An open stretch of β-strands poses an awkward chemical problem: a binder must cover aromatic and aliphatic side chains without stranding the charges and backbone groups among them. Here the strands belonged to a Tim44-like domain-containing protein from an unclassified Mesorhizobium, and the binder was a 70-residue, four-helix minibinder. All structures were predicted, and the verdicts on binding were computed from them, not measured.

Target sequence: MLRLTFIGTSKAKVVDALEDDGTSEIAVRFVSDVVTVTRSADGEIVAGDPQQIVEVIDTWTFACETPSSGRNWMLIATEGE

Starting binder: SLSAAEQLRALQDEIIEAIENGEDLLELGEKVFNVKRAIFAEYGVPFTLETLKGLSEAAREAIRKAIAAQ

Structure prediction before any mutation:
Amino acid sequence: MLRLTFIGTSKAKVVDALEDDGTSEIAVRFVSDVVTVTRSADGEIVAGDPQQIVEVIDTWTFACETPSSGRNWMLIATEGE
Amino acid sequence: SLSAAEQLRALQDEIIEAIENGEDLLELGEKVFNVKRAIFAEYGVPFTLETLKGLSEAAREAIRKAIAAQ
Repeated sequence: MLRLTFIGTSKAKVVDALEDDGTSEIAVRFVSDVVTVTRSADGEIVAGDPQQIVEVIDTWTFACETPSSGRNWMLIATEGE
Repeated sequence: SLSAAEQLRALQDEIIEAIENGEDLLELGEKVFNVKRAIFAEYGVPFTLETLKGLSEAAREAIRKAIAAQ
């Protein structure tokens, strides 16, 4: 049984903010620490390591149209690393 | 229970509000993790390091579907 466990977020920052030709975009990067462990039915670890923290980077990009009477931000992309 | 699209919309509002108020985004990281988990669960994608990193076509398709549904 594979478990992917959230430990914490070490960084969360706006990494890009653009306004171009009636569109605004904001990109936010989240750096999170996780642990992954796979166990057998007997509880034995068969993959992963409960003591090894792994970094996962996820960048979320939001956009809206301008002029923003009634700004409606929408997620347009997520990118993992 | 909230759909993945509803969770995504709520989280988007929190992120944008925090940016506008100059607030720290660290507290939202767990919600980002959980919304991605909800998206993958809705579209039948395993929740693994590989799918989180976008290395699977199924994971990319699930994200596109969630974006289209918001």

At the outset, binder helix 1 lay across the target's Trp60, Phe62 and Trp73, while helix 2 covered target Phe6 and Phe30 and paired its own Lys36 with target Asp58. Each mutant was made from the parent, meaning the best design so far, and its mutations were carried forward only if it became the new parent.

The first mutant changed binder Gln12 to Gly and Val32 to Ile. In helix 1, Gln12 had touched target Phe62 and hydrogen-bonded to the backbone of Trp73 and Leu75; in helix 2, Val32 had met target Phe30 and Trp60. The modelled interface improved, and this became the parent. Ile32 additionally reached target Asp58, whereas Gly12 only grazed target Phe62. Less bulk at position 12 may have helped the helix settle, but neither mutation was tested alone.

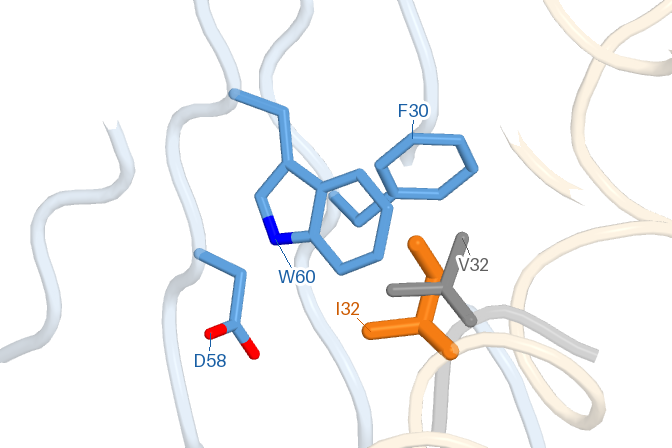
Binder Val32 to Ile, with the old side chain gray, the new one orange, and target Phe30, Asp58 and Trp60 blue. These views use one predicted model apiece and draw its polar contacts as dashes; only those that persist from model to model count as bonds in the text.

Next came Glu20 to Asn, Phe33 to Leu and Gln70 to Phe. Glu20 had skimmed target Trp73, Phe33 had covered target Leu4, Phe6 and Val34, and the terminal Gln70 had hydrogen-bonded to the target's Leu75 backbone. The combination was predicted to weaken binding greatly. Leu33 touched only target Phe6 and Val56, and Phe70 lost the hydrogen bond. Either loss could have mattered.

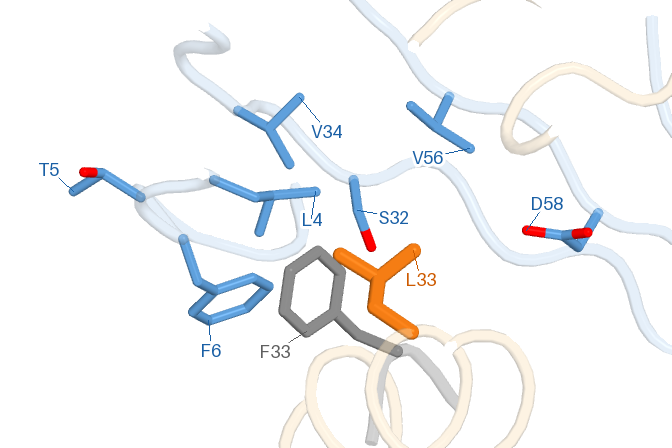
Binder Phe33 to Leu, near target Leu4, Phe6, Val34 and Val56.

In helix 1, Leu8 to Met accompanied Gly12 to Tyr. The leucine had rested against target Trp60 and Leu75, the glycine near Phe62. By the model, this mutant was far less likely to bind. Tyr12 reached target Phe62, Met74 and Leu75, but Met8 left target Trp60 and binder Ile15 left target Phe30. The large ring may have made its contacts at its neighbours' expense.

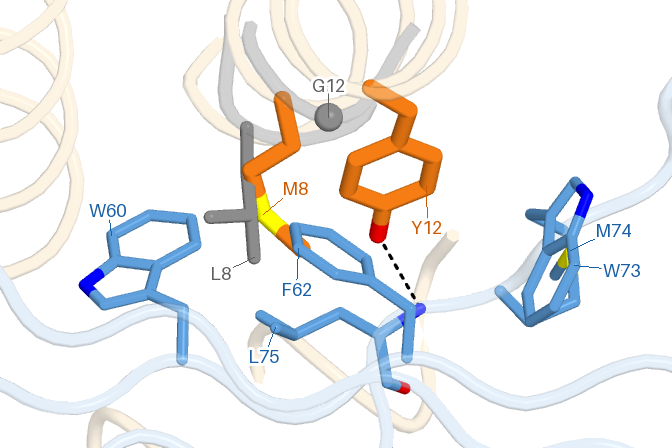
Binder Gly12 to Tyr and Leu8 to Met, with target Trp60, Phe62, Met74 and Leu75.

Arg9 to Leu was paired with Leu28 to Val. Arg9, in helix 1, had hydrogen-bonded to target Asn72 and touched Met74; Leu28, in helix 2, had met target Phe30. Predicted binding stayed about the same. Leu9 merely brushed the target and Val28 lost steady contact, while binder Asp13 found the backbone of target Trp73. The arginine's hydrogen bond appeared dispensable.

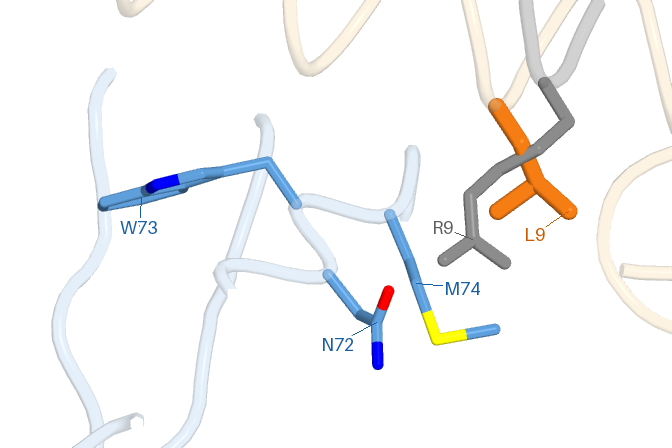
Binder Arg9 to Leu, beside target Asn72, Trp73 and Met74.

Another mutant combined Arg9 to Tyr with Gly12 to Met, replacing the partner of target Asn72 and the glycine near target Phe62. The predicted effect was negative. Met12 contacted target Phe62 and Trp73 through Leu75, Tyr9 made little contact, and binder Ile67 lost target Ile76 and Ala77. As with tyrosine, filling position 12 may have disturbed packing elsewhere.

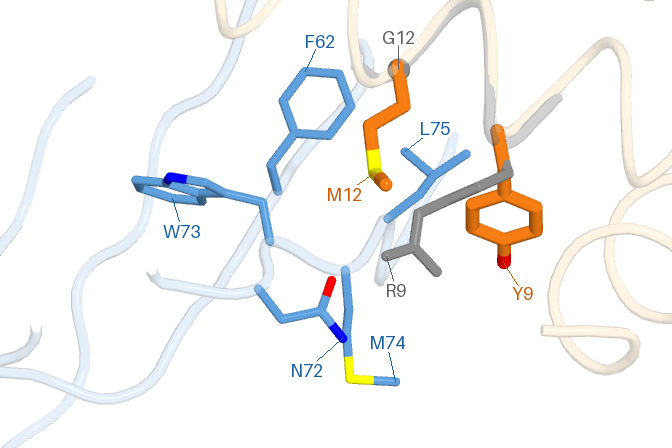
Binder Gly12 to Met and Arg9 to Tyr, with target Phe62 and Asn72 through Leu75.

Gly29 to Ala in helix 2 came with Ile67 to Val in helix 4. The glycine had lightly touched target Phe6, Thr9, Phe30 and Ser32, and the isoleucine had spanned target Leu75 through Ala77. The modelled interface deteriorated. Ala29 made firmer contacts, but Val67 fell short of target Ala77. Crowding at one site and lost reach at the other were both plausible causes.

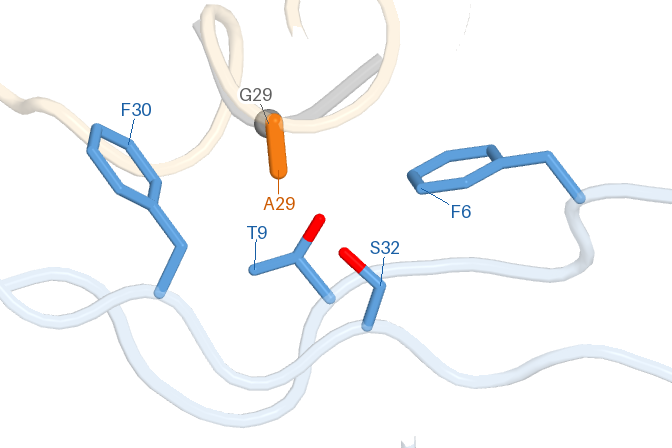
Binder Gly29 to Ala, among target Phe6, Thr9, Phe30 and Ser32.

Ile32 to Lys, Phe33 to Met and Leu49 to Phe were tried together. Ile32 had adjoined target Phe30, Asp58 and Trp60, Phe33 the patch around target Phe6, and Leu49, in helix 3, target Val54. The predicted effect was neutral. Lys32 kept both aromatic contacts and formed a salt bridge with target Asp58, as suits a hydrocarbon stem with a charged tip. Met33 held only target Phe6, while Phe49 added target Val56, so gains may have offset losses.

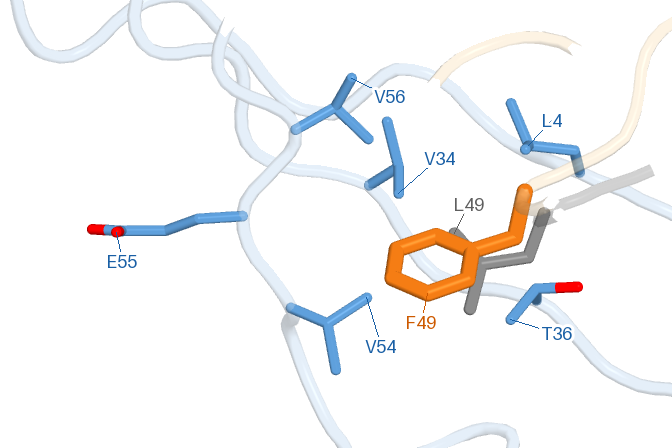
Binder Leu49 to Phe, near target Thr36, Val54 and Val56.

The next mutant carried Gly29 to Trp, Ile63 to Asn and Gln70 to Phe. On the target, the glycine had faced Phe6 and Phe30, the helix 4 isoleucine had touched Thr78, and the glutamine had bonded to Leu75. These mutations were predicted to diminish binding sharply. Trp29 made extensive contacts and Asn63 stayed by target Thr78, but Phe70 disengaged and binder Leu25, Leu26 and Leu28 each lost some packing. The indole may have wedged its neighbours away.

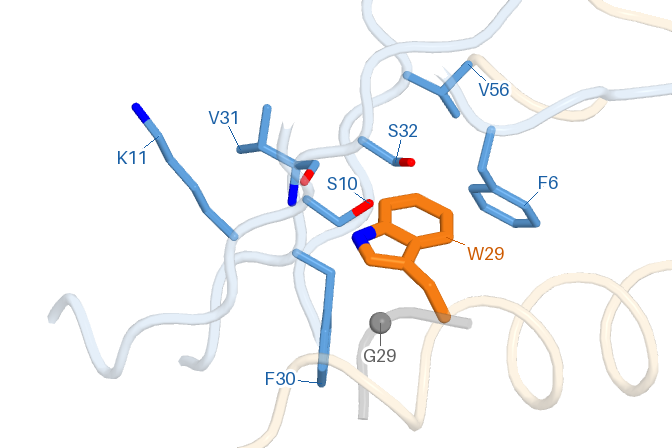
Binder Gly29 to Trp, with target Phe6, Phe30, Val31, Ser32 and Val56.

Leu11 to Met, Leu25 to Trp and Glu30 to Trp followed. Leu11 had met target Trp60, the loop residue Leu25 target Ala12, Lys13 and Phe30, and Glu30 target Phe6. Binding became much less likely, by the model. Met11 and Trp30 kept their partners, but Trp25 traded target Lys13 and Phe30 for Thr9. A poor fit in the loop was one possible cause.

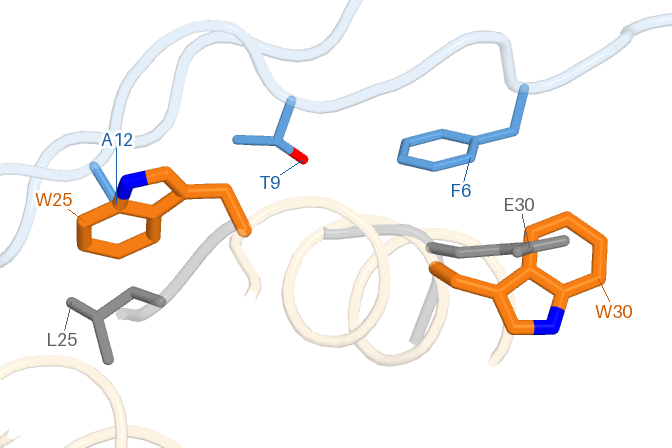
Binder Leu25 to Trp and Glu30 to Trp near target Phe6, Thr9 and Ala12, with the old binder laid onto the new pose.

Arg9 to Leu returned alongside Glu30 to Asp and Ile32 to Leu, at positions that had contacted target Asn72, Phe6 and the Phe30–Trp60 patch, respectively. The modelled interface held roughly level. Leu32 preserved the isoleucine's contacts, Leu9 touched target Met74, and Asp30 added hydrogen bonding to target Thr9. The conservative helix 2 mutations apparently did much the same job as the originals.

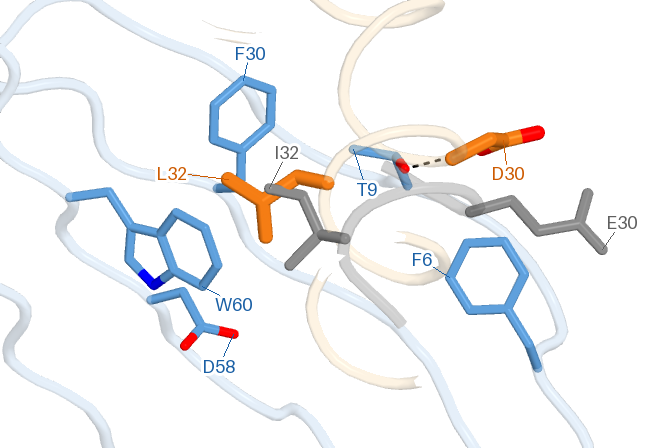
Binder Ile32 to Leu and Glu30 to Asp, with target Phe6, Thr9, Phe30, Asp58 and Trp60.

Ile16 to Leu was combined with Leu28 to Val. From helix 1, Ile16 had leaned on target Phe62 and Trp73, while Leu28 had met target Phe30. The pair was predicted to weaken binding. Val28 kept its contact, but Leu16 retained only target Trp73. Because Val28 had been tolerated earlier, the altered branching at position 16 was the likelier cause.

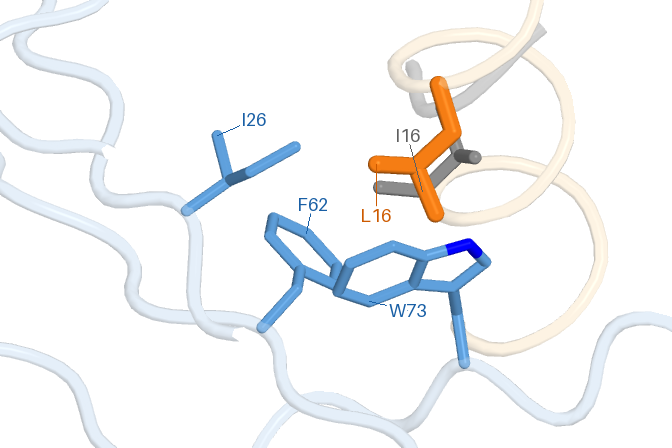
Binder Ile16 to Leu, beside target Ile26, Phe62 and Trp73.

Ile19 to Val shortened a helix 1 side chain touching target Val14, and Lys65 to Ala trimmed a helix 4 residue with no lasting target contact. Predicted binding was essentially unchanged. Val19 still reached target Val14 and Ala65 remained uninvolved, which probably explained the tolerance.

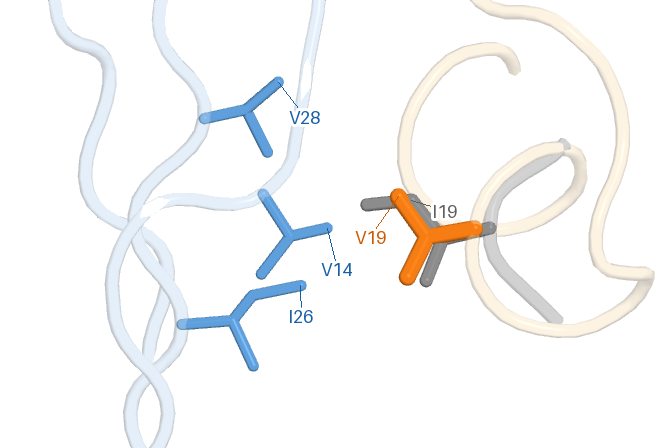
Binder Ile19 to Val, near target Val14, Ile26 and Val28.

Arg9 to Thr and Asp13 to Gly both fell in helix 1. Of the two, only the arginine had steadily engaged the target, at Asn72 and Met74. This mutant was less likely to bind, by the model. Neither new residue held a contact. Since leucine had been tolerated at position 9, the weaker helix-forming tendency of threonine and glycine seemed a better explanation than the missing arginine.

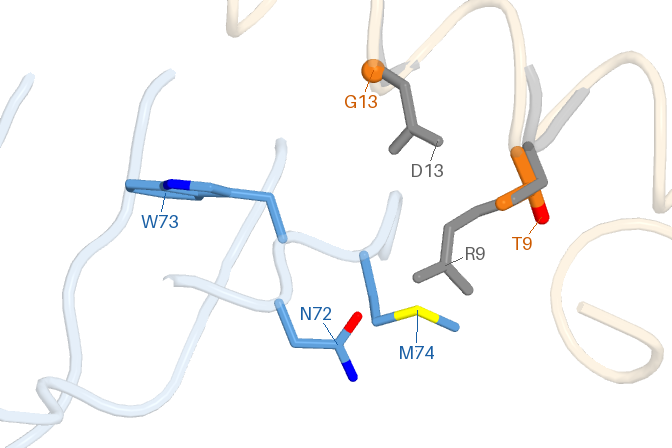
Binder Arg9 to Thr and Asp13 to Gly, with target Asn72, Trp73 and Met74.

Arg9 to Tyr, Phe33 to Ser and Gln70 to Leu replaced the respective partners of target Asn72, the Phe6 patch and the Leu75 backbone. The predicted effect was strongly negative. The binder shifted: Ser33 hydrogen-bonded to target Thr9 and Leu70 lost contact, although Tyr9 still bonded to target Asn72. A small polar serine was probably poor cover for a hydrophobic patch, though the other mutations may have contributed.

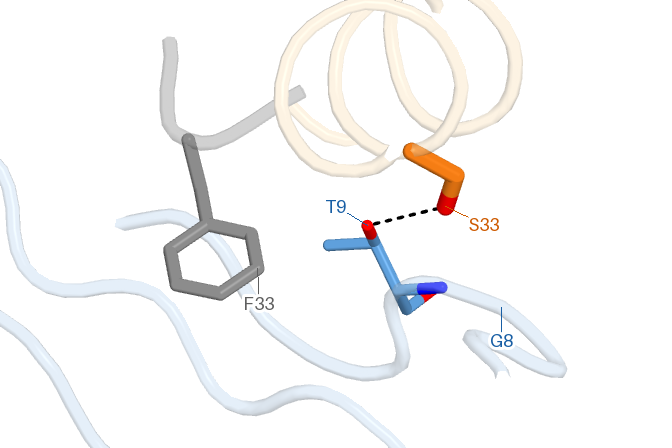
Binder Phe33 to Ser near target Gly8 and Thr9, with the old binder superimposed on the new pose.

In helix 2, Glu30 to Gln went with Ile32 to Ala. The glutamate had rested on target Phe6, and the isoleucine on target Phe30, Asp58 and Trp60. The model saw little change in binding. Gln30 kept its partner and Ala32 still met both aromatic rings, while binder Val35 gained a contact with target Trp60. Neighbouring residues may have made up for the smaller side chain.

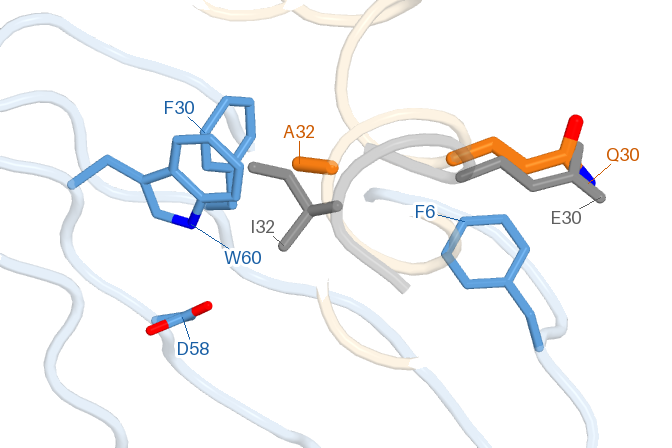
Binder Ile32 to Ala and Glu30 to Gln, with target Phe6, Phe30, Asp58 and Trp60.

Leu28 to Met, Thr48 to Met and Ile67 to Val altered residues that had touched target Phe30, Leu2 and Leu75 through Ala77, respectively. The modelled interface deteriorated severely. In a shifted pose, Met28 kept its partner, but Met48 and Val67 came away and binder Lys36 lost its packing against target Asp58. Valine at 67 had now featured in two setbacks, hinting that isoleucine's reach mattered, though it was never changed alone.

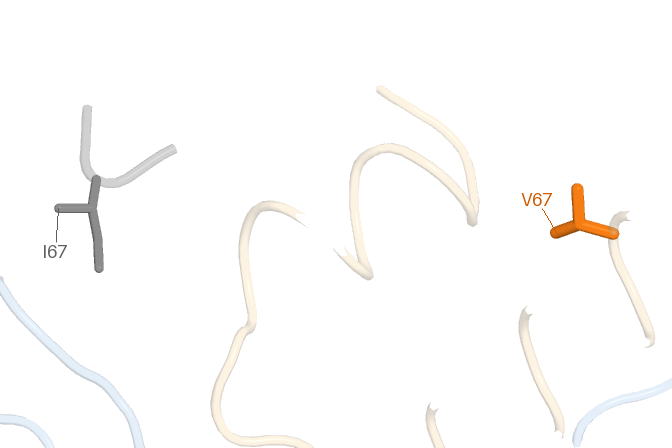
Binder Ile67 to Val, with the old binder overlaid on the new pose and no target residue near enough to draw.

Phe40 to Tyr in helix 2 was joined by Leu49 to Pro in helix 3. The phenylalanine had made no lasting contact, and the leucine had touched target Val54. The pair was predicted to diminish binding. Tyr40 stayed out of the interface, Pro49 met target Leu4 instead, and binder Lys53 lost target Val56. Proline's short, rigid ring may have changed how helix 3 sat on the strands.

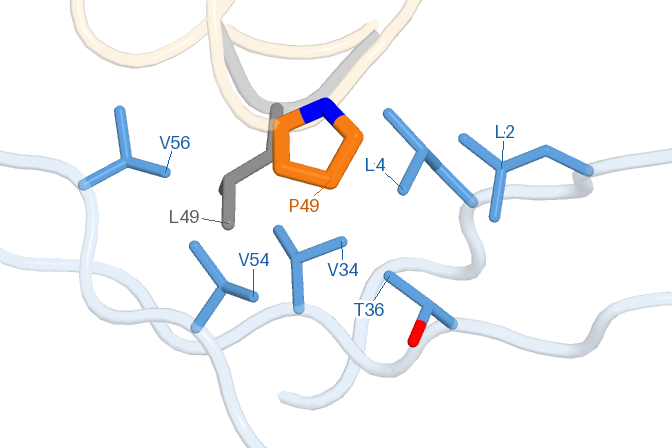
Binder Leu49 to Pro, near target Leu4, Val54 and Val56.

Ile16 to Met in helix 1 came with Ala59 to Gly and Ile63 to Met in helix 4. Ile16 had lain against target Phe62 and Trp73, Ala59 had held no contact, and Ile63 had touched target Thr78. These mutations were predicted to strengthen binding, and the mutant became the parent. Met16 kept both rings and added target Ile26, while binder Glu20 gained a hydrogen bond to target Trp73. Gly59 remained uninvolved and Met63 stayed on target Thr78. Methionine's long, unbranched chain may have fitted where leucine's had not, but no mutant separated the three mutations.

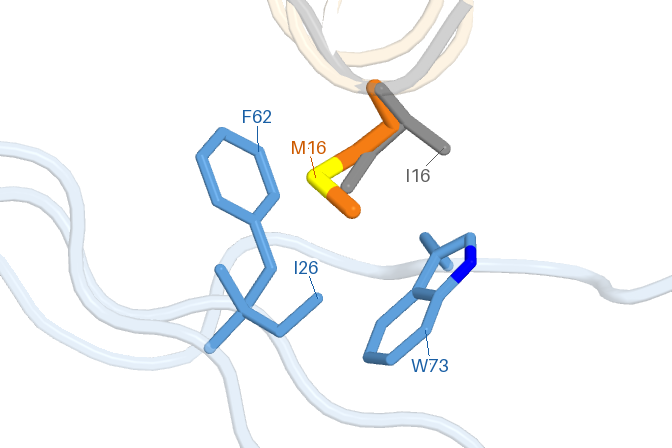
Binder Ile16 to Met, beside target Ile26, Phe62 and Trp73.

That mutant was the best design overall, with a confidently modelled interface and better predicted binding than the start. It carried Gln12 to Gly, Ile16 to Met, Val32 to Ile, Ala59 to Gly and Ile63 to Met.

Final binder: SLSAAEQLRALGDEIMEAIENGEDLLELGEKIFNVKRAIFAEYGVPFTLETLKGLSEAGREAMRKAIAAQ

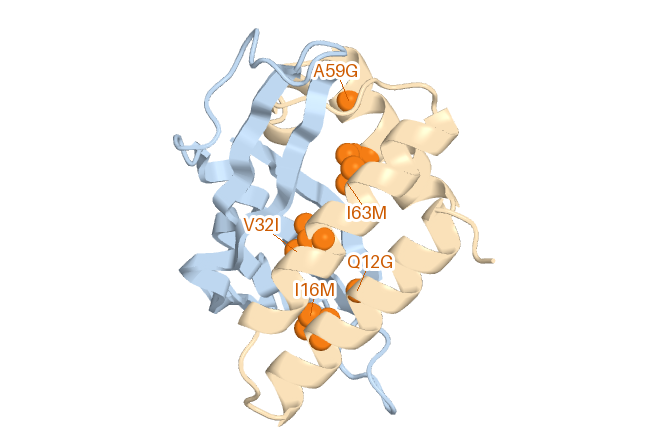
The final complex, with the target pale blue, the binder pale orange, and side chains that differ from the start as orange spheres.

The predictions favored closely fitted hydrophobic cover for this target. Binder Leu8, Leu11, Ile15 and Met16 spanned the target's Trp60, Phe62 and Trp73. Binder Leu25 and Ile32 met target Phe30, Phe33 covered the patch around target Phe6, and Ile67 lay along target Leu75 through Ala77. Among the polar contacts, the best design kept Lys36 paired with target Asp58 and Gln70 bonded to the target's Leu75 backbone. Binder position 32 was forgiving, accepting leucine, lysine or alanine, and position 30 took aspartate or glutamine.

Since mutations always came in groups, the warnings were tentative. The predictions favored leaving glycine at binder positions 12 and 29, where larger side chains gained contacts in mutants that nonetheless fared worse. They also went against mutants with leucine at 16, tryptophan at 25, leucine or serine at 33, proline at 49, valine at 67, or a hydrophobic residue in place of Gln70.